# Interface changes in an antibody Fv designed against an EthD domain-containing protein

The starting design was an antibody Fv modelled against a largely helical surface of an EthD domain-containing protein from Pseudomonadota, with its heavy chain (HC) and light chain (LC) both making contact. All structures and binding effects here were computed rather than measured, and may be mistaken.

Target sequence: MLAFCAYYEGQVKGSEAEFDAYIQEVHLPLVAKYPKLQQLRFLKGMTREGLPPKFYLTFELFFKDWDDFEVAKISAERQLAVEDALKLEAMFDGKIHHVVYEMQDIPVAE

Starting design: VH: QVQLTESGPGLVAPSQSLSITCTVSGFSLSDYAAHWVRQPPGKGLEWLVVIYFTGFADYNSALKSRLSISKDNSKSQVFLKMNSLQTDDTAMYYCARGHRMEYWGQGTTLTVSS VL: DIELTQSPATLSVTPGDSVSLSCRASQSVNNFLHWYQQKSHESPRLLIKYANKLESGIPSRFSGSGSGTDFTLSINSVETEDFGMYFCQQNFGYTLTFGGGTKLEIK

Predicted starting complex, target first:
Amino acid sequence: MLAFCAYYEGQVKGSEAEFDAYIQEVHLPLVAKYPKLQQLRFLKGMTREGLPPKFYLTFELFFKDWDDFEVAKISAERQLAVEDALKLEAMFDGKIHHVVYEMQDIPVAE
Amino acid sequence: QVQLTESGPGLVAPSQSLSITCTVSGFSLSDYAAHWVRQPPGKGLEWLVVIYFTGFADYNSALKSRLSISKDNSKSQVFLKMNSLQTDDTAMYYCARGHRMEYWGQGTTLTVSS
Amino acid sequence: DIELTQSPATLSVTPGDSVSLSCRASQSVNNFLHWYQQKSHESPRLLIKYANKLESGIPSRFSGSGSGTDFTLSINSVETEDFGMYFCQQNFGYTLTFGGGTKLEIK
């Protein structure tokens, strides 16, 4: 299982409510259409112990393997999402980091 | 207090162009999206266009070739232009604030008639 | 574009009745479905956002349910001020569309 993650380090240029709505209601629905995508998660950074989160938000795409990831990467669906990312980046003052992880589930006690 | 006020020409001849303005107060257009929505007499609502706080826009695909939106953040104004008007463009035109359209103006009536 | 079909087109009721209004989407809109009220000679007013979340200042007799393609607006014990038009609206992706509306009128 692979996890492709995007980390938003910085701050929103306008209203946070407007940005959060745009990414969840416009951008991520495009990403949700990727072929071979197993799961899509949206993670909003929370204040902890009075400190702001290092990342404003993160979203995570899960794929079975590298072959499925490559199918998604070259897809027309991804191309539309990449084009929309220019609008999303214009709303955000900061950096967007991308990481691909190899993922294994660790069983937890019941 | 959030307010939106539409203004326009009222009556326009067929084949002419519409220009209408939304003047806003109680918020900044650098923070919030704005929409245009129309309603023909006795009929339902039709979404036309959104301009995001960055100035990017998304249009109703059926009308995209005839519409343009712009804004002036310093004047607190949003502008809608629609070309090649026909009688079936007769409607009340509303502007609304926010991605979820939580605040609406009173609307301005456009009549397209020869 | 995602088409929204509202039914019934008109609903005639007596104040105090409870009613349900239907909205059906041509494809899934997840929970990005909102409900608006429009009284005679007024602008639309947001009632319900994200299928089931009541907007601030809206009476608790209004509620919403559904996800995907089938959505319901419910009004428990209709009051005289509730008569008017009700529209559903979706904003999934770039396509924003409204339903044709349901007229709620006094019987």

Residues are numbered sequentially along each chain. HC CDR-H1 lay against target Ser15 and Glu18, while CDR-H2 covered a patch formed by target Tyr22, Ala90 and Met91 and placed HC Asp58 in a salt bridge with target Lys87. CDR-H3 and the LC loops converged on target Glu25, and CDR-L3 extended over target Val26, Pro29, Leu30 and Asp84.

## 1. HC D31T

The HC D31T variant ranked about the same as the starting design, which was kept. In CDR-H1, HC Asp31 formed a backbone-to-backbone hydrogen bond with target Ser15, an interaction that needs no particular side chain. Threonine preserved the bond and also rested against target Gly14, without evident benefit.

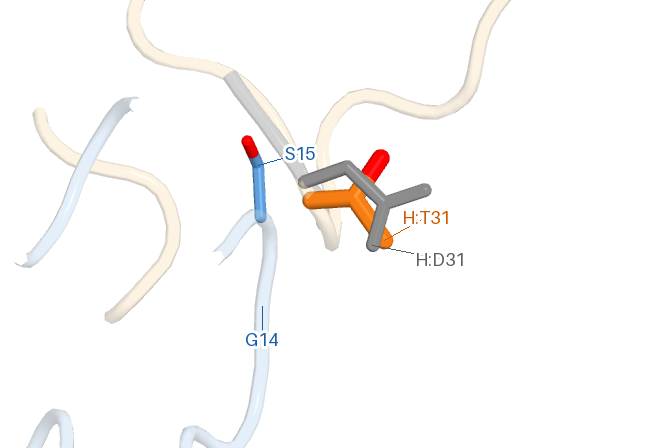
HC D31T beside target Gly14 and Ser15, with the old side chain in gray, the new one in orange and target residues in blue. Dashes in these pictures mark polar contacts in a single prediction; only those that persist from model to model count as bonds in the text.

## 2. HC G98I

With HC G98I, in CDR-H3, the design was predicted to bind far worse. HC Gly98 had only grazed target Glu18, and the isoleucine variant could not be placed reliably on the target. A branched hydrocarbon may be a poor neighbor for a carboxylate, displacing water while offering no polar partner.

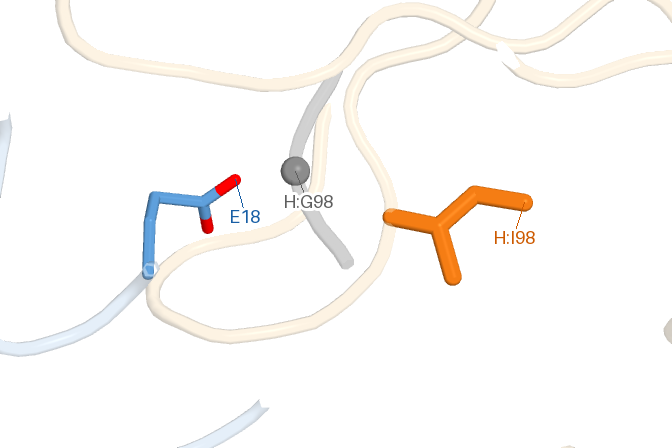
HC G98I laid onto the earlier design's pose, near target Glu18.

## 3. HC H99K

The predicted effect of HC H99K was strongly negative. HC His99, in CDR-H3, had hydrogen-bonded to target Glu18 through its backbone, lain against target Ala21 and Glu25, and hydrogen-bonded to the latter. Lysine gave no dependable binding geometry, which suggests that a positive charge near these glutamates was not enough by itself.

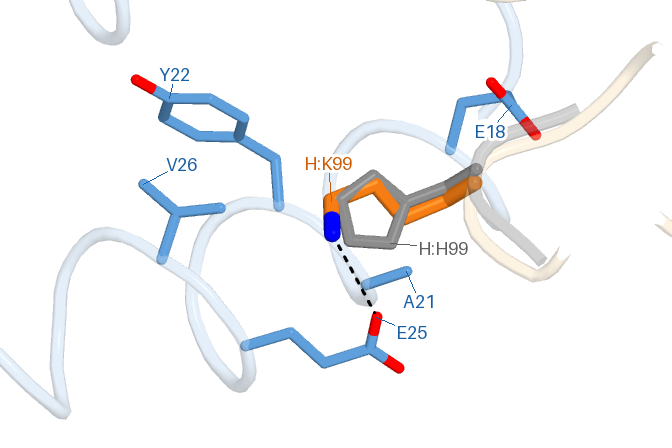
HC H99K with target Glu18, Ala21, Tyr22, Glu25 and Val26.

## 4. HC Y52W

HC Y52W ranked far below the starting design. The CDR-H2 tyrosine had sat against target Tyr22 and Met91, whose ring and thioether suit an aromatic partner. With tryptophan, the arrangement of the complex became uncertain. The larger ring may have been hard to accommodate in the loop as it stood.

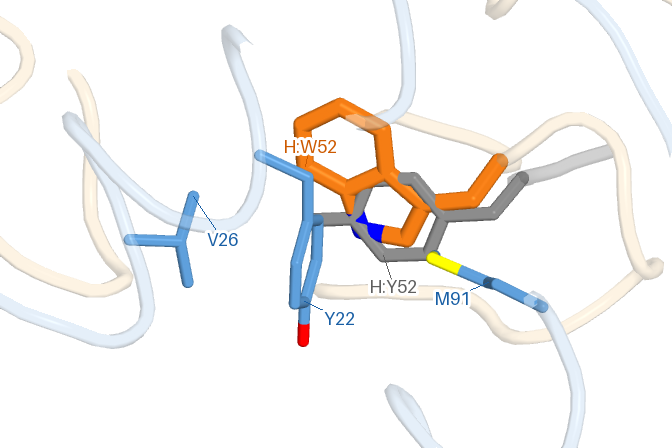
HC Y52W with target Tyr22, Val26 and Met91.

## 5. HC F53M

The change HC F53M was predicted to destabilize the complex severely. HC Phe53 had reached from CDR-H2 across target Lys13, Gly14, Glu18 and Met91, linking a loop to the helical surface. The methionine variant had no well-defined placement. A flexible, narrow side chain probably could not substitute for the broad, rigid ring.

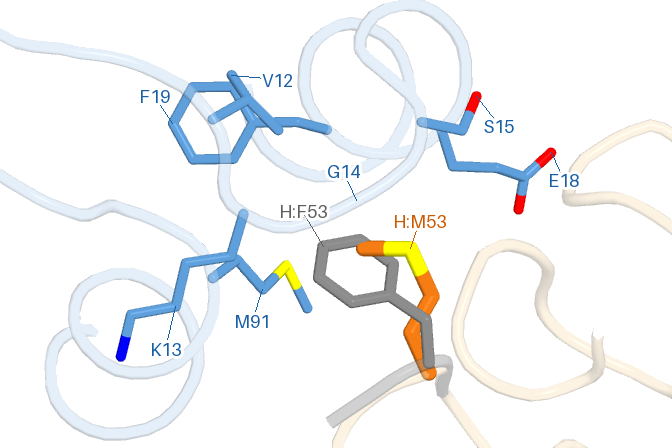
HC F53M among target residues including Lys13, Gly14, Glu18 and Met91.

## 6. HC G98L

HC G98L ranked far worse than the starting design. In place of glycine's glancing contact with target Glu18, there was no trustworthy model of the interface. Leucine and isoleucine branch at different carbons, so their shared result pointed to nonpolar bulk beside the acid more than to one particular shape.

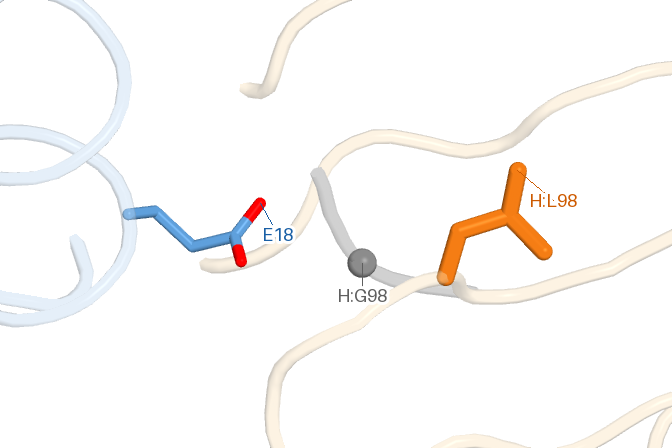
HC G98L laid onto the earlier design's pose, near target Glu18.

## 7. HC R100W

For HC R100W, predicted binding was much worse. HC Arg100, in CDR-H3, had formed a salt bridge with target Glu25, which neutral tryptophan cannot make. Because the variant's position on the target was unresolved, the loss of charge could not be separated from the burden of a large ring.

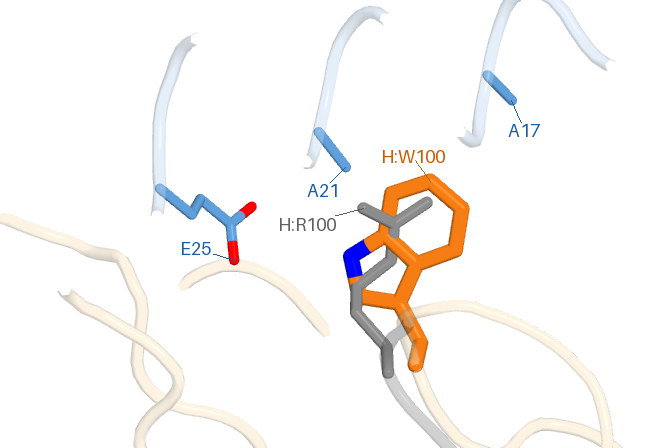
HC R100W with target Ala17, Ala21 and Glu25.

## 8. HC H99N

HC H99N had a large negative predicted effect. Histidine's contacts with target Glu18, Ala21 and Glu25 gave way to a complex too uncertain to interpret. Asparagine can donate hydrogen bonds, but it is smaller and may have failed to reach and cover target Glu25 as the ring did.

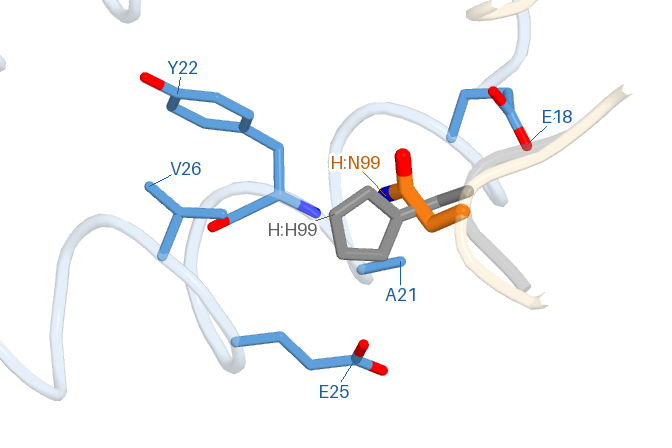
HC H99N laid onto the earlier design's pose, near target Glu18, Ala21 and Glu25.

## 9. LC Y50M

The LC Y50M variant ranked worse, leaving the starting sequence as the best design so far. LC Tyr50, in CDR-L2, had both leaned on target Glu25 and hydrogen-bonded to it. Methionine has no equivalent donor, a plausible cause of the decline, although the variant yielded no reliable structure to confirm this.

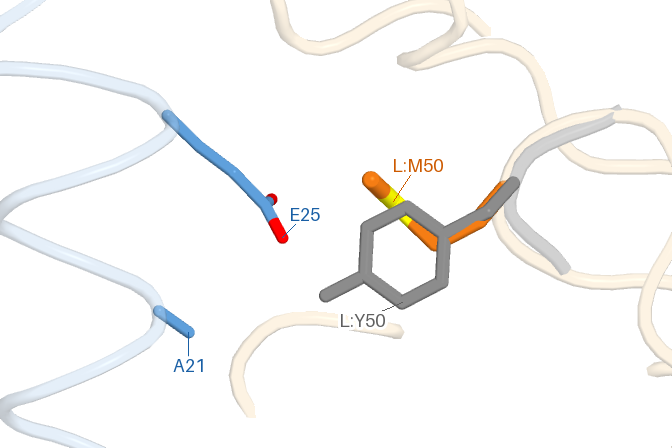
LC Y50M laid onto the earlier design's pose, near target Ala21 and Glu25.

## 10. HC F56Y

HC F56Y left predicted binding essentially unchanged and was not retained. At this CDR-H2 position, phenylalanine and tyrosine both lay against target Lys87 and Ala90. The shared ring appeared to supply the contact, and the added hydroxyl found no hydrogen-bond partner on the target.

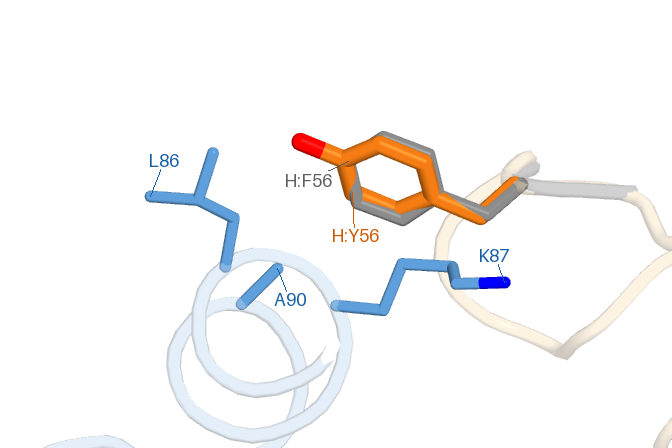
HC F56Y with target Leu86, Lys87 and Ala90.

## 11. HC T54P

HC T54P was predicted to bind better and became the best design so far. Proline touched target Ala90 and Met91, just as threonine had. Nearby, HC Phe56 gained contacts with target Tyr22 and Met91, while LC Tyr94 lost its packing against target Asp84. Proline is nonpolar and restricts the backbone, so it may have held CDR-H2 in a shape that fitted this hydrophobic patch more closely.

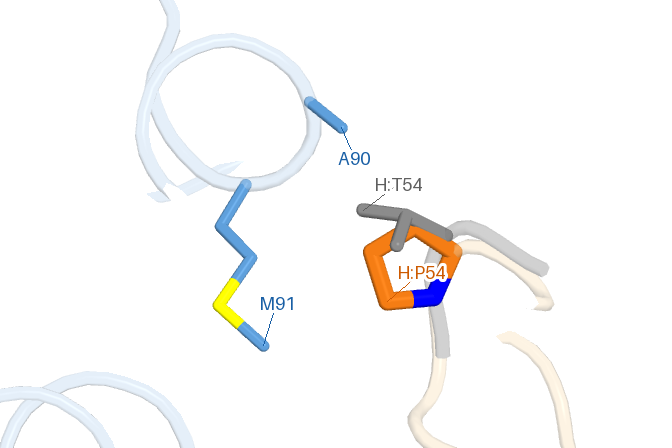
HC T54P with target Ala90 and Met91.

## 12. HC Y32N

Added to the design carrying HC Pro54, HC Y32N ranked worse and was dropped. The CDR-H1 tyrosine had covered target Ser15 and Glu18, whereas asparagine scarcely reached them. LC Tyr94 regained its packing against target Asp84, and HC Glu102 no longer sat near the like-charged target Glu18. Neither shift apparently made up for the missing ring.

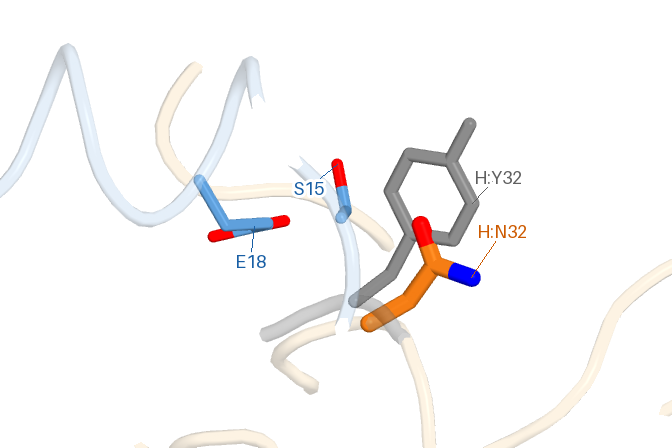
HC Y32N with target Ser15 and Glu18.

## 13. HC Y52W

HC Y52W, now made alongside HC Pro54, ranked about level with the best design so far and was not carried forward. Tryptophan kept tyrosine's contacts with target Tyr22 and Met91, and LC Tyr94 again packed against target Asp84. The same change had ranked far worse in the starting design, so its effect depended on its surroundings. A loop steadied by proline may have tolerated the larger ring more readily.

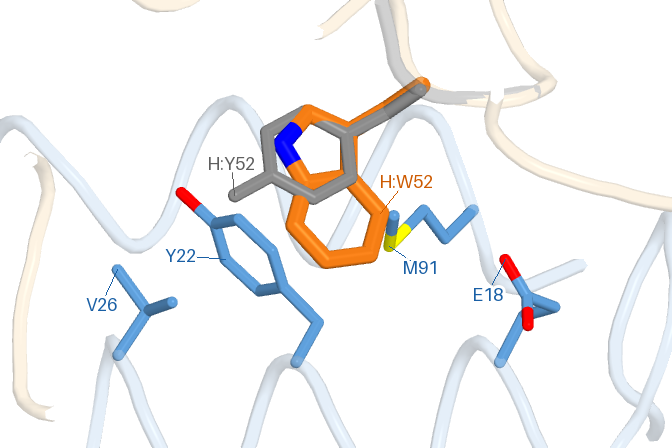
HC Y52W with target Glu18, Tyr22, Val26 and Met91.

## 14. HC H99R

The predicted effect of HC H99R was positive, and the change joined HC T54P in the best design so far. Arginine retained the backbone hydrogen bond to target Glu18 and the packing against target Ala21 and Glu25, while turning the hydrogen bond with target Glu25 into a salt bridge. HC Asp31 also settled against target Gly14, and LC Tyr94 against target Asp84.

Since lysine had fared badly here, arginine's flat group of hydrogen-bond donors may have mattered along with its charge. Lysine was tested without HC Pro54, however, so the comparison was imperfect.

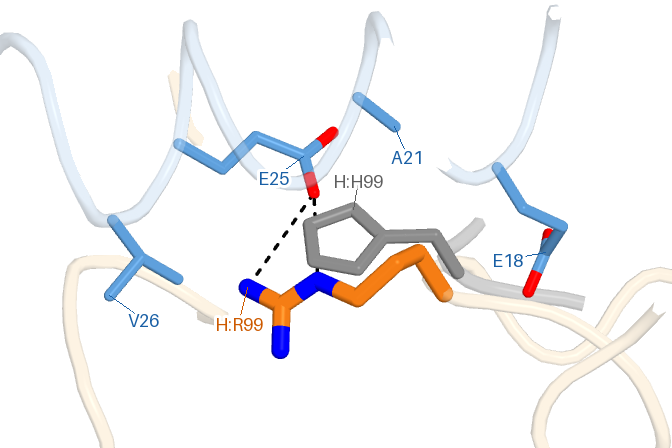
HC H99R with target Glu18, Ala21, Glu25 and Val26.

## 15. HC G98R

HC G98R was predicted to stabilize the complex further and was carried forward. Where glycine had hardly met target Glu18, arginine formed a salt bridge with it and lay along both it and target Ala17. The rest of CDR-H3 adjusted: HC Arg99 lost its backbone bond to target Glu18 and its contact with target Ala21, and HC Arg100 lost its salt bridge with target Glu25.

The position could therefore hold a large residue, at least in this background. Unlike isoleucine or leucine, arginine offered the acid an opposite charge, which probably outweighed the lost contacts.

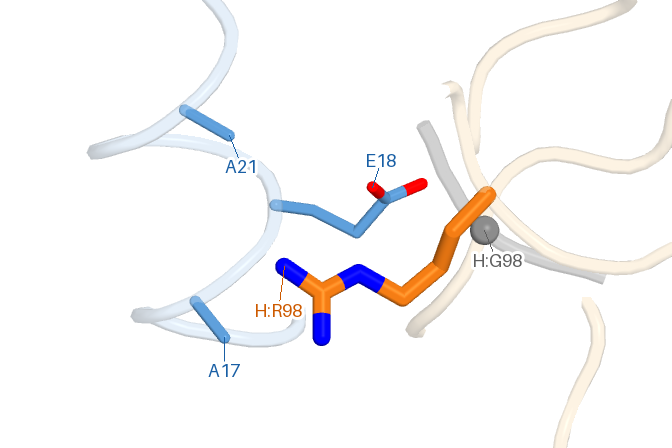
HC G98R with target Ala17, Glu18 and Ala21.

## 16. HC Y32S

The HC Y32S variant ranked far worse than the best design so far. Serine lost tyrosine's contact with target Ser15 and only brushed target Glu18, and HC Arg98 came away from target Ala17. Together with the asparagine result, this suggested that small polar residues could not fill the site. The ring may also have helped to position HC Arg98.

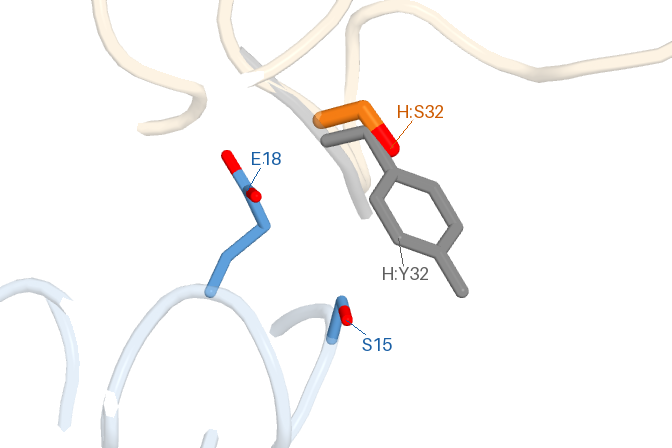
HC Y32S with target Ser15 and Glu18.

## 17. LC F92Q

LC F92Q was roughly neutral in its predicted effect, and phenylalanine was kept. Both residues rested on target Pro29 from CDR-L3, so this contact did not seem to require an aromatic ring.

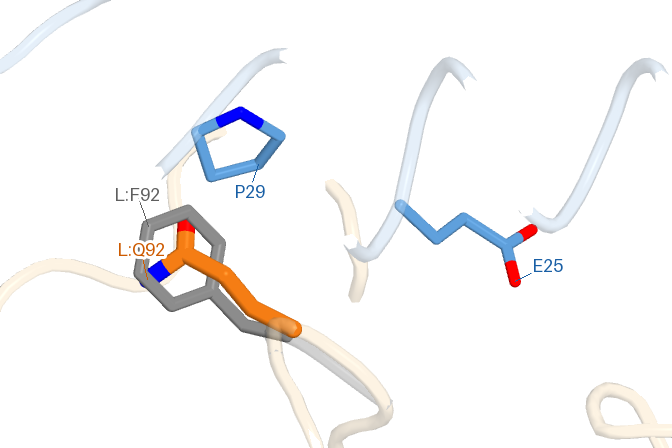
LC F92Q with target Glu25 and Pro29.

## 18. HC F56H

With HC F56H, the design was predicted to bind worse, and the change was discarded. HC Phe56 had by then been touching target Tyr22, Lys87 and Met91, of which histidine kept only Lys87. The smaller, more polar ring was probably a poorer match for the hydrophobic patch.

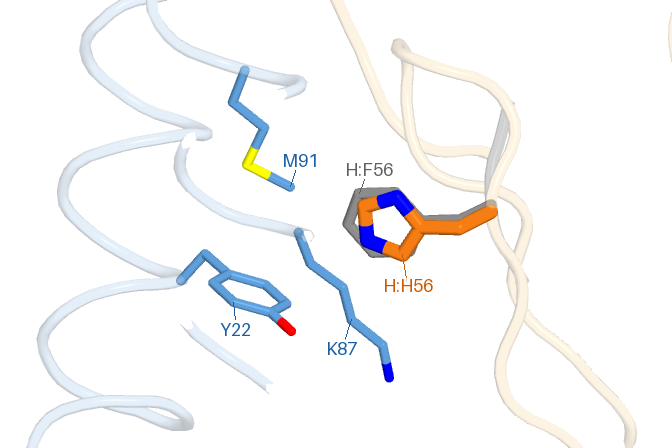
HC F56H with target Tyr22, Lys87 and Met91.

## The final design and what the target favors

The best design overall carried HC T54P/G98R/H99R. It ranked far better than the starting design, and its interface was modelled with confidence.

Final design: VH: QVQLTESGPGLVAPSQSLSITCTVSGFSLSDYAAHWVRQPPGKGLEWLVVIYFPGFADYNSALKSRLSISKDNSKSQVFLKMNSLQTDDTAMYYCARRRRMEYWGQGTTLTVSS VL: DIELTQSPATLSVTPGDSVSLSCRASQSVNNFLHWYQQKSHESPRLLIKYANKLESGIPSRFSGSGSGTDFTLSINSVETEDFGMYFCQQNFGYTLTFGGGTKLEIK

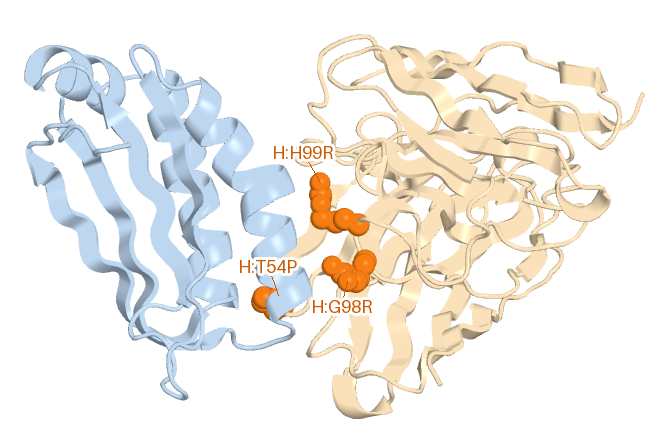
The whole final complex, with the target in pale blue, the binder in pale orange and the side chains of HC T54P/G98R/H99R as orange spheres.

The predictions favored arginines facing the target's acidic helix, with HC Arg98 paired to target Glu18 and HC Arg99 to target Glu25. The latter glutamate also received hydrogen bonds from LC Tyr50, LC Asn91 and, backbone to backbone, LC Gly93. Over the patch around target Tyr22 and Met91, they favored aromatic rings at HC positions 52, 53 and 56, with proline at 54. They also favored keeping HC Tyr32 against target Ser15 and Glu18. HC position 31 and LC position 92 each tolerated the one alternative tried, while HC Asp58 and LC Tyr94 made contacts but were never varied.

The predictions disfavored small polar residues at HC position 32, methionine at HC 53 or LC 50, and histidine at HC 56. In CDR-H3 they disfavored branched hydrocarbons at 98, lysine or asparagine at 99, and tryptophan at 100. Most of these were tested only in the starting design, and the two outcomes of HC Y52W showed that a predicted penalty can disappear once a nearby residue changes.